# Shaping a minibinder against a DUF6673 domain-containing protein

A tyrosine, surrounded by other aromatic and aliphatic side chains, marks the largely helical site on the target, a DUF6673 domain-containing protein from Ruminococcus.

Target sequence: MIQEDLTKWEINGTTLVLDIDDIGDLERYERAFQQMGEAAKQIPKDGTASEITRAYCTTFYSMYDCIFGDGTAEKIHQKKYSAAECETVYASFLAFVSAQRTARDAARAQIARYLPQNRAQRRRQK

Starting 64-residue minibinder: NEDLSPEELTEAIKEKMKRKIKSRVSKESWEAYMAGDLKNTEAWYEVFSAALEVPAEEKEEALQ

Backbone model:
């Protein structure tokens, strides 16, 4: 089914499921990004480049573990701390979510053509 | 957007995030970071802190 294909994110040999129409998945998604905003405040300002990079990568790892479950980041990144890799994987994740949202919006636009609209708006659209 | 492969969309998002990060940091920090100056840890801190703020913005955009 198209919906199942779009709810599956294939990354680095791992398949992960996120359905933005599922309230549990959406709540975990929202919580993970809220936690990422908090994590930015905890990057060690006095740290070495390696300490700062590790903290940066860890924020992404915590996000995936929050959304998909404990151990997910380890499957995706294999304990490697690379800022460039973290950014590439994250952009792939956002592309995955964006594709799912785009398909959902298109499907909803099709359905809306056959649903009752606001009566005032329908009269004006004549 | 509509015609991009997953890989092309991923690359477009990476470039958009890079531009947003660059606009949030000082020119000096961006240049030090891009030069790989490991001794300029303030530049590393500034760039990575800005980068974490951009992911939150991109998450909202992806959901819209």
């Amino acid at each position: 089914m198209i919906q199942e294909d779009l709810t599956k994110w294939e990354i680095n040999g791992t398949t992960l499921v996120l359905d933005i129409d599922d309230i549990g998945d959406l709540e975990r998604y929202e919580r993970a990004f809220q936690q990422m905003g908090e994590a930015a405040k905890q990057i060690p300002k006095d740290g070495t480049a390696s300490e700062i990079t590790r903290a940066y990568c860890t924020t992404f790892y915590s996000m995936y573990d929050c959304i998909f479950g404990d151990g997910t980041a380890e499957k995706i990144h294999q304990k490697k701390y690379s800022a460039a890799e973290c950014e590439t994987v994250y952009a792939s994740f956002l592309a995955f979510v964006s594709a799912q949202r785009t398909a959902r919006d298109a499907a909803r636009a099709q359905i809306a053509r056959y649903l009752p609209q606001n009566r005032a708006q329908r009269r004006r659209q004549k | 957007n509509e015609d991009l492969s997953p890989e092309e969309l991923t690359e477009a998002i990476k470039e958009k995030m890079k531009r947003k990060i660059k606009s949030r940091v000082s020119k000096e920090s961006w240049e030090a970071y891009m030069a790989g100056d490991l001794k300029n840890t303030e530049a590393w801190y500034e760039v990575f802190s800005a980068a974490l703020e951009v992911p939150a913005e991109e998450k909202e955009e992806a959901l819209q």

This tyrosine, target Tyr56, met Phe48, Ala51 and Leu52 of the binder's third helix, while the first helix lay along target residues 88–95. All structures and changes in binding described here came from computation, not experiment. Each design was made from, and compared with, the best one so far, termed the reference.

## The third helix around target Tyr56

The first design combined Glu2→Pro, Lys14→Leu, Thr41→Pro and Phe48→Tyr, and predicted affinity rose. Binder Tyr48 kept the aromatic packing against target Ile52, Thr53, Tyr56 and Ala83, while Leu14 gave up a hydrogen bond to target Thr88 and lay against Glu87 and Ala91. Pro41 still met target Thr48, and Pro2 made no lasting contact. Their contributions could not be separated, and all four entered the reference.

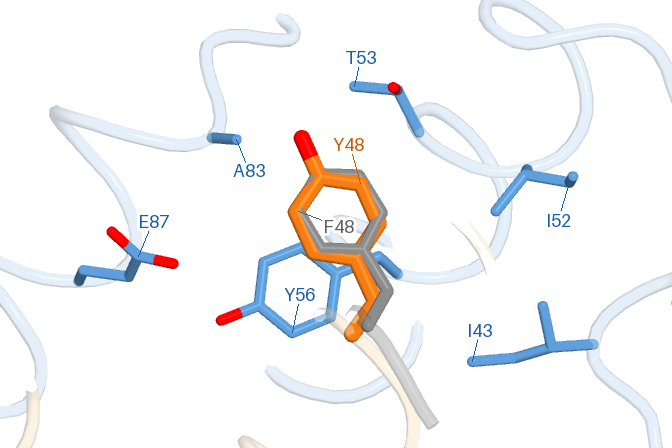
Phe48→Tyr near target Thr53, Tyr56 and Ala83, with the old side chain gray, the new one orange and target residues blue. Only one of the repeated predictions is pictured each time, with dashes for its possible hydrogen bonds; the text follows the consensus of the predictions, so the two can differ.

With Met17→Phe, Tyr45→Ile and Glu58→Val, the modelled interface deteriorated. Binder Ile45 retained target Ile52 but no longer reached Ile43 or Lys45. That loss may have outweighed the new contact between Phe17 and target Glu87, while Val58 only grazed target Leu94.

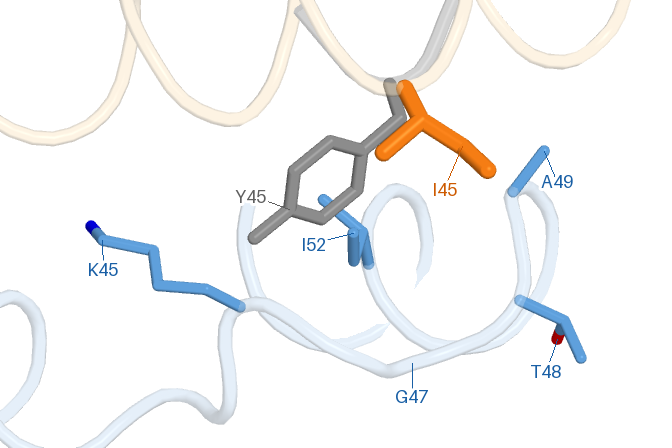
Tyr45→Ile near target Lys45 and Ile52, with the old binder overlaid on the new pose.

A design carrying Leu14→Ser, Tyr48→Arg, Leu52→Ile and Lys59→Phe was predicted to bind far more weakly. Arg48 lost target Thr53, Tyr56 and Ala83, the binder's new Ile52 lost target Met36 and Phe60, and Ser14 hardly reached the surface. Extensive packing by Phe59 around target Tyr29 and Phe33 apparently could not compensate.

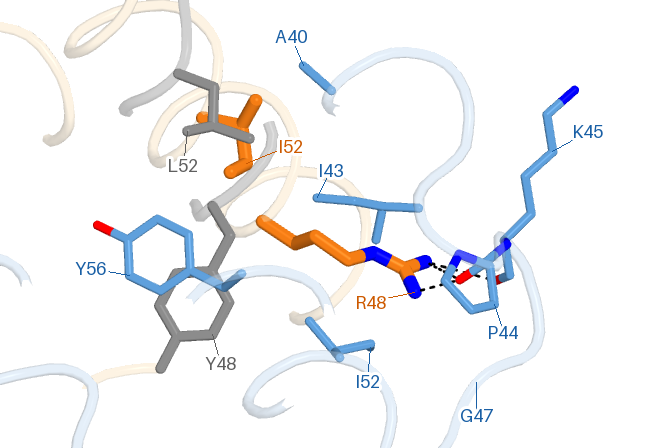
Leu52→Ile and Tyr48→Arg near target Ala40, Ile43, Ile52 and Tyr56.

Ile13→Ala with Tyr48→His was expected to reduce affinity greatly. The binder could not be placed reliably, so its new contacts were unknown. Ile13 had covered target Ala91, Leu94 and Ala95, and shrinking it along with Tyr48 plausibly weakened the hold of both contacting helices.

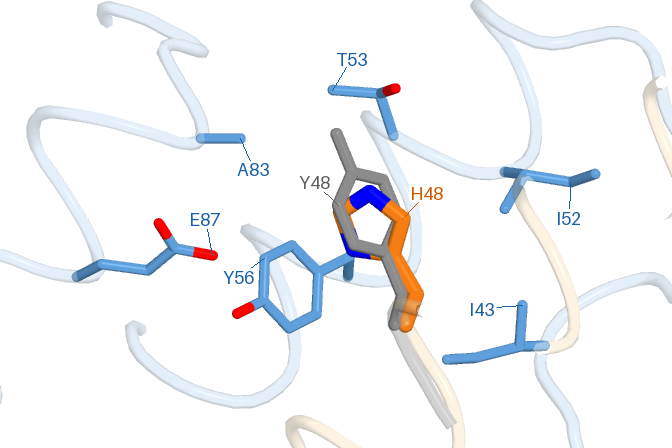
Tyr48→His overlaid on the earlier pose, near target Thr53, Tyr56 and Ala83.

Predicted affinity fell with Pro6→Asp, Leu9→Ile, Tyr45→Arg and Tyr48→Lys. Lys48 formed a salt bridge with target Glu87 but left Thr53 and Ala83, and binder positions 6 and 9 drew back from target Ala95. Although Arg45 also hydrogen-bonded to the backbone of target Ile43, the polar gains seemingly did not repay the lost packing.

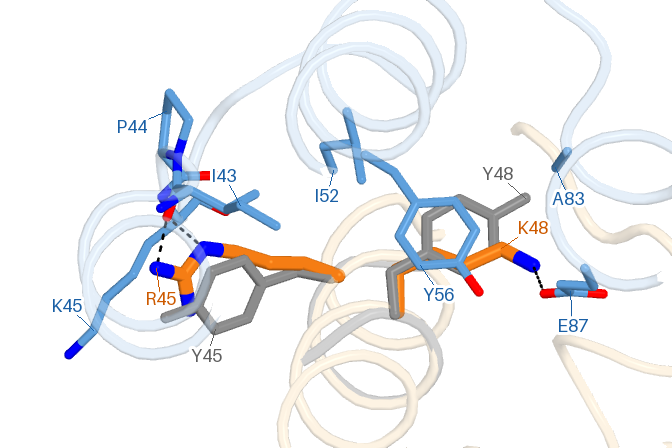
Tyr48→Lys and Tyr45→Arg near target Ile43, Tyr56 and Glu87.

## The first helix and the target loop around Lys45

Leu9→Phe and Leu14→Thr made the modelled interaction much weaker. Phe9 rested on target Ala95 as leucine had, whereas Thr14 lost target Glu87 and only brushed Ala91. The short, polar threonine was therefore the likelier cause, though it was not tested alone.

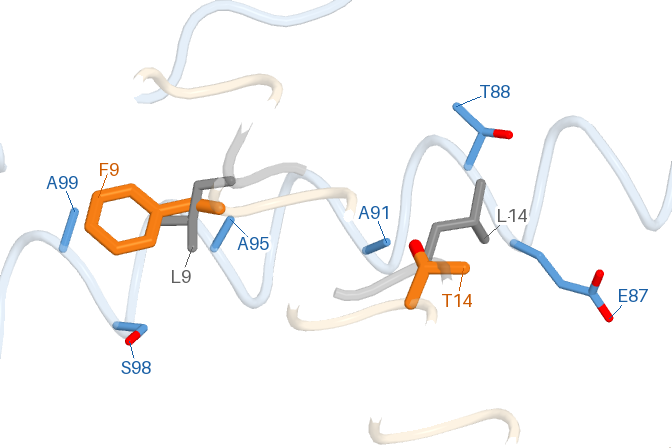
Leu14→Thr and Leu9→Phe near target Glu87, Ala91 and Ala95.

Tyr45→His and Lys59→Thr made the modelled interaction stronger. His45 preserved the packing on target Ile43, Lys45 and Ile52 and added a hydrogen bond to the Ile43 backbone, a natural partner because loops often leave backbone groups unpaired. Thr59 settled against target Leu94, whereas lysine had merely skimmed Tyr29. This design became the reference.

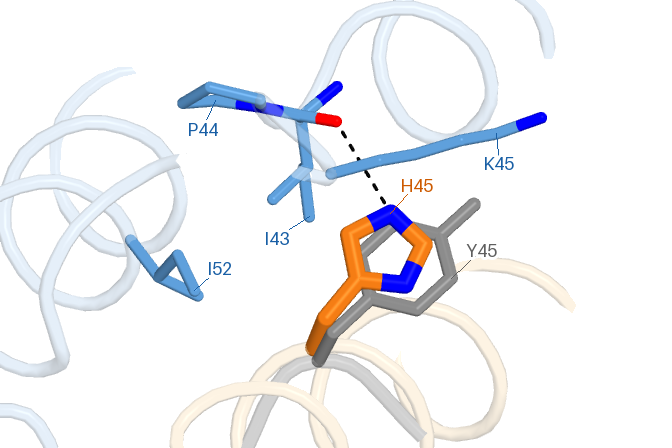
Tyr45→His beside target Ile43, Pro44, Lys45 and Ile52.

Pro6→Ile, Leu9→Arg, Lys18→Tyr and His45→Arg left predicted affinity essentially unchanged. Tyr18 gained a hydrogen bond to target Glu87, while Arg45 kept its packing but lost the bond to target Ile43, so the effects may have cancelled. Ile6 and Arg9 made only glancing contact. The reference stood.

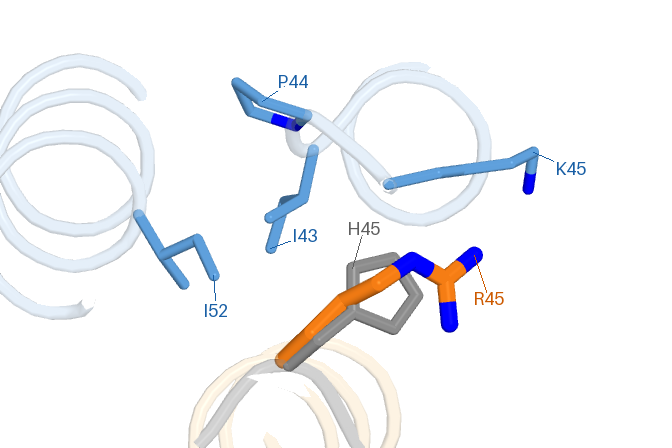
His45→Arg beside target Ile43, Lys45 and Ile52.

## The second helix and the length of the third

The design with Met34→Gln and Thr59→Ala was predicted to bind more weakly. Ala59 exchanged target Leu94 for Tyr29 and Phe33, and binder position 34 stayed out of contact. Elsewhere, binder His45 lost target Ile52 and binder Leu52 lost target Met36, but other packing appeared, leaving no clear explanation.

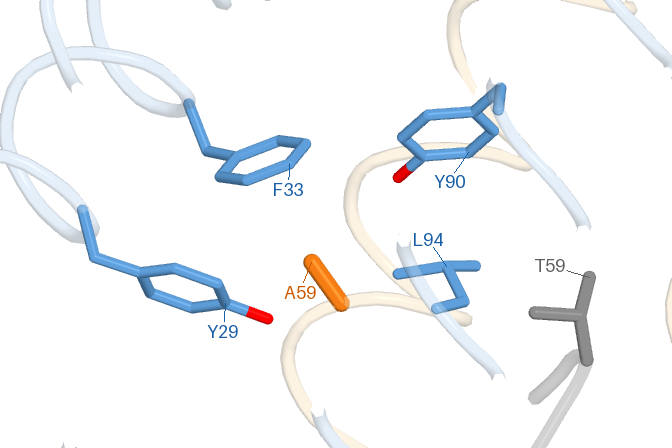
Thr59→Ala near target Tyr29, Phe33 and Leu94, with the old binder overlaid on the new pose.

With Leu9→Arg, Trp44→Ser and Ala51→Met, the modelled interface improved, and all three were retained. Met51 offered target Tyr56 a longer, flexible side chain well suited to aromatic rings, while Arg9 and Ser44 touched the target only lightly. Binder Tyr33, in the second helix, also gained packing and a hydrogen bond with target Glu87, so some benefit may have been indirect.

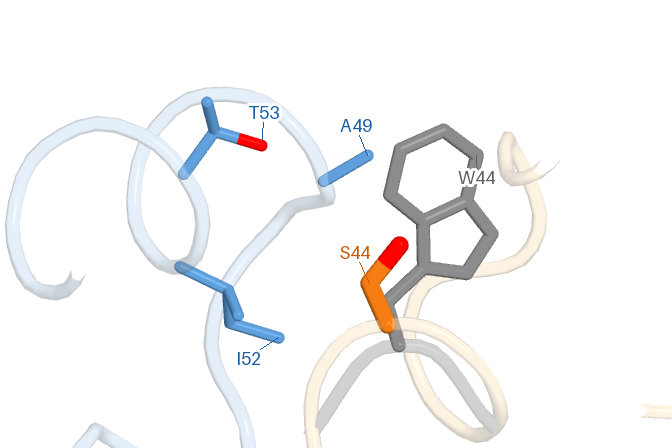
Trp44→Ser near target Ala49, Ile52 and Thr53.

Leu14→Ser, Lys39→Arg and Ser49→Ala were together expected to reduce affinity. Binder positions 39 and 49 had little contact to lose, but Ser14 surrendered leucine's packing on target Glu87 and Ala91. This again suggested that a small polar residue could not span the gap.

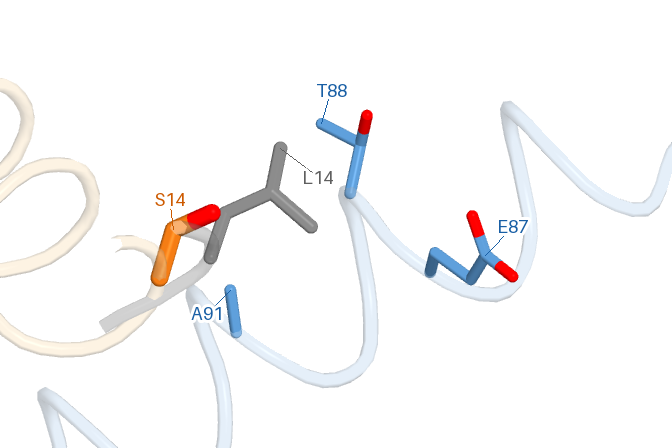
Leu14→Ser facing target Glu87, Thr88 and Ala91.

After Tyr33→Phe and Glu60→Lys, predicted affinity fell sharply. Without its hydroxyl, binder residue 33 lost both its hydrogen bond and its packing with target Glu87. The charge reversal at binder position 60 removed a salt bridge to target Arg101 and contact with Ser98. Either loss could have dominated.

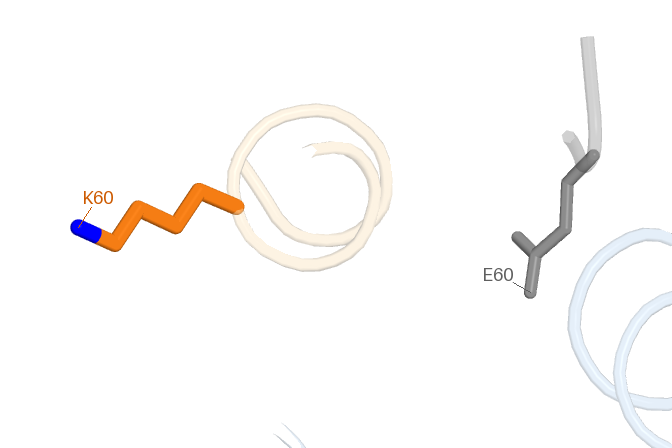
Glu60→Lys, with the old binder overlaid on the new pose and no target residue near enough to draw.

Glu53→Trp with Glu60→Phe weakened the modelled interaction. Trp53 reached target Gly37 and binder Phe60 met target Glu30, but the salt bridge to Arg101 was again absent. The added aromatic contacts were perhaps a poor exchange for that charge pair.

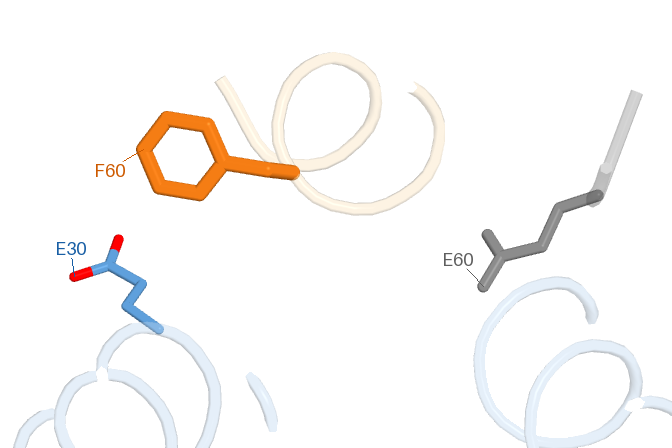
Glu60→Phe near target Glu30, with the old binder overlaid on the new pose.

Tyr33→Pro and Tyr48→Phe gave a design predicted to bind far more weakly, and no dependable pose emerged. Phe48 had packed well in the starting binder, so suspicion fell mainly on proline, which tends to disrupt helices and cannot reproduce tyrosine's hydrogen bond to target Glu87.

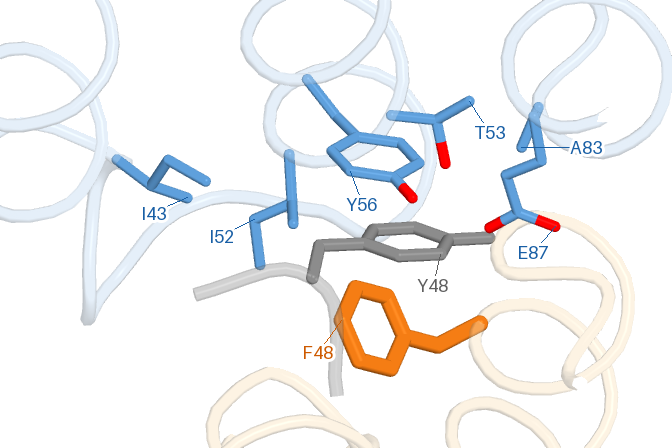
Tyr48→Phe overlaid on the earlier pose, near target Thr53, Tyr56 and Glu87.

## The surface from target Tyr90 to Ile43

Pro55→Ala and Thr59→Ala were expected to enhance affinity, and both joined the reference. Where proline had made no stable contact, Ala55 packed against target Tyr90 and hydrogen-bonded to it through the binder backbone. Ala59 left target Leu94, bonded similarly to Tyr29 and met Phe33. Since Ala59 had made those contacts in an earlier, unfavorable design, removing a mid-helix proline may have been what mattered, although the backgrounds also differed.

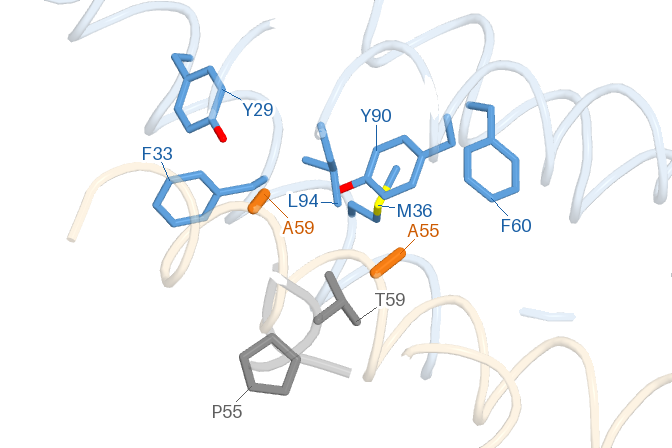
Thr59→Ala and Pro55→Ala near target Tyr29, Phe33 and Tyr90, with the old binder overlaid on the new pose.

With Met17→Tyr and Met51→Arg, the modelled interface deteriorated markedly. Tyr17 met target Glu87 instead of Tyr90, and Arg51 kept target Tyr56 while forming a salt bridge with Glu87. Binder Tyr33 lost its packing on that glutamate, suggesting that the new side chains competed for an occupied partner.

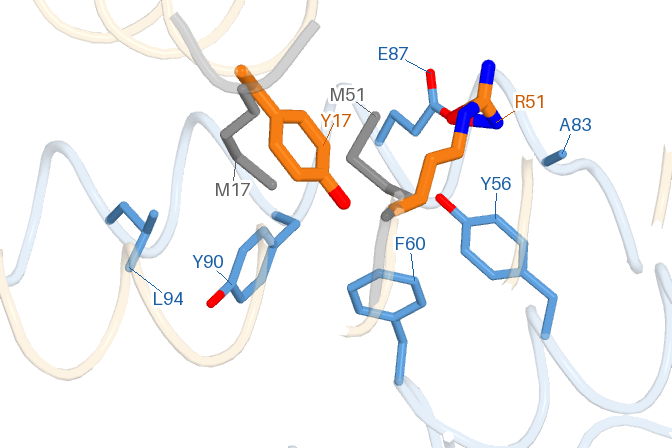
Met51→Arg and Met17→Tyr near target Tyr56, Glu87 and Tyr90.

Leu38→Val with His45→Tyr made little difference to predicted affinity and was not adopted. Tyr45 traded the hydrogen bond to target Ile43 for packing on Pro44, apparently an even exchange. Val38, in a binder loop, only skimmed target Ala49.

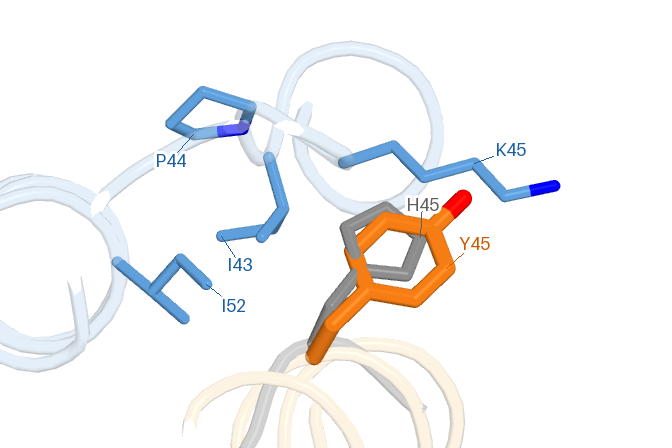
His45→Tyr beside target Ile43, Pro44 and Lys45.

Pairing Met17→Leu with His45→Tyr also left the modelled interaction about as strong, so the reference was kept. Tyr45 repeated its exchange, and Leu17 held target Tyr90 as methionine had, suggesting that either aliphatic side chain sufficed.

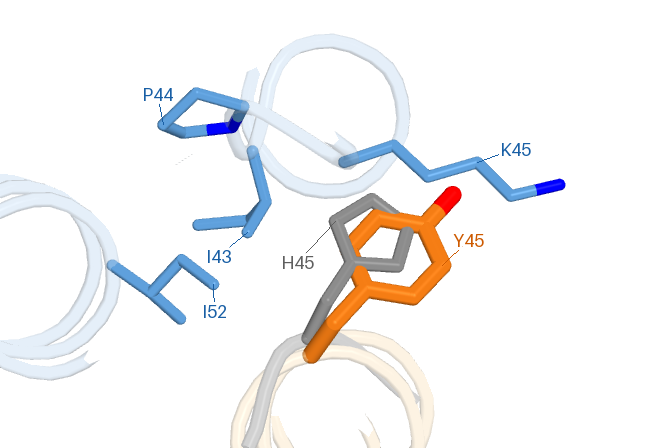
His45→Tyr with target Ile43, Pro44, Lys45 and Ile52.

## The interface as a whole

The best design was the one that introduced Pro55→Ala and Thr59→Ala. Its interface was modelled with confidence, and it was predicted to bind far more tightly than the starting binder.

Final sequence: NPDLSPEERTEAILEKMKRKIKSRVSKESWEAYMAGDLKNPEASHEVYSAMLEVAAEEAEEALQ

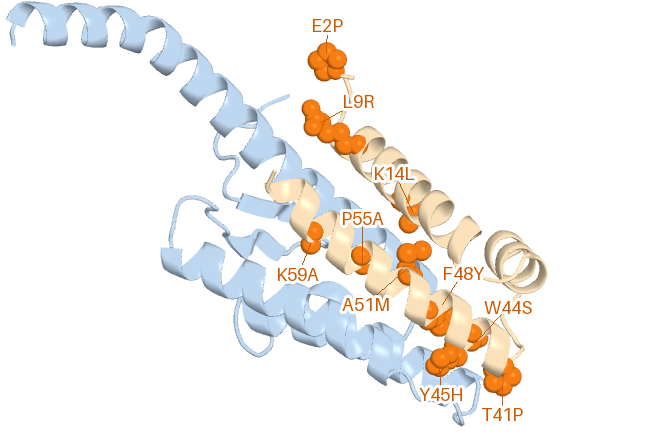
The final complex, with the target pale blue, the binder pale orange and side chains that differ from the start as orange spheres.

Because substitutions always came in groups, preferences at single positions remained inferences. In the binder's third helix, the predictions favored an aromatic residue at 48, methionine at 51 and leucine at 52 around target Tyr56, followed by alanines at 55 and 59 against target Tyr90 and Tyr29. Histidine or tyrosine at 45 suited the target loop. In the first helix, they favored aliphatic side chains at 13, 14 and 17. Binder Tyr33 supplied a hydrogen bond to target Glu87, and glutamate was preferred at 60, although its salt bridge to target Arg101 was not evident in the final model.

The predictions disfavored small polar residues at binder position 14, basic residues or histidine at 48, and proline at 33 or 55. They also argued against pursuing salt bridges to target Glu87 at the expense of existing packing.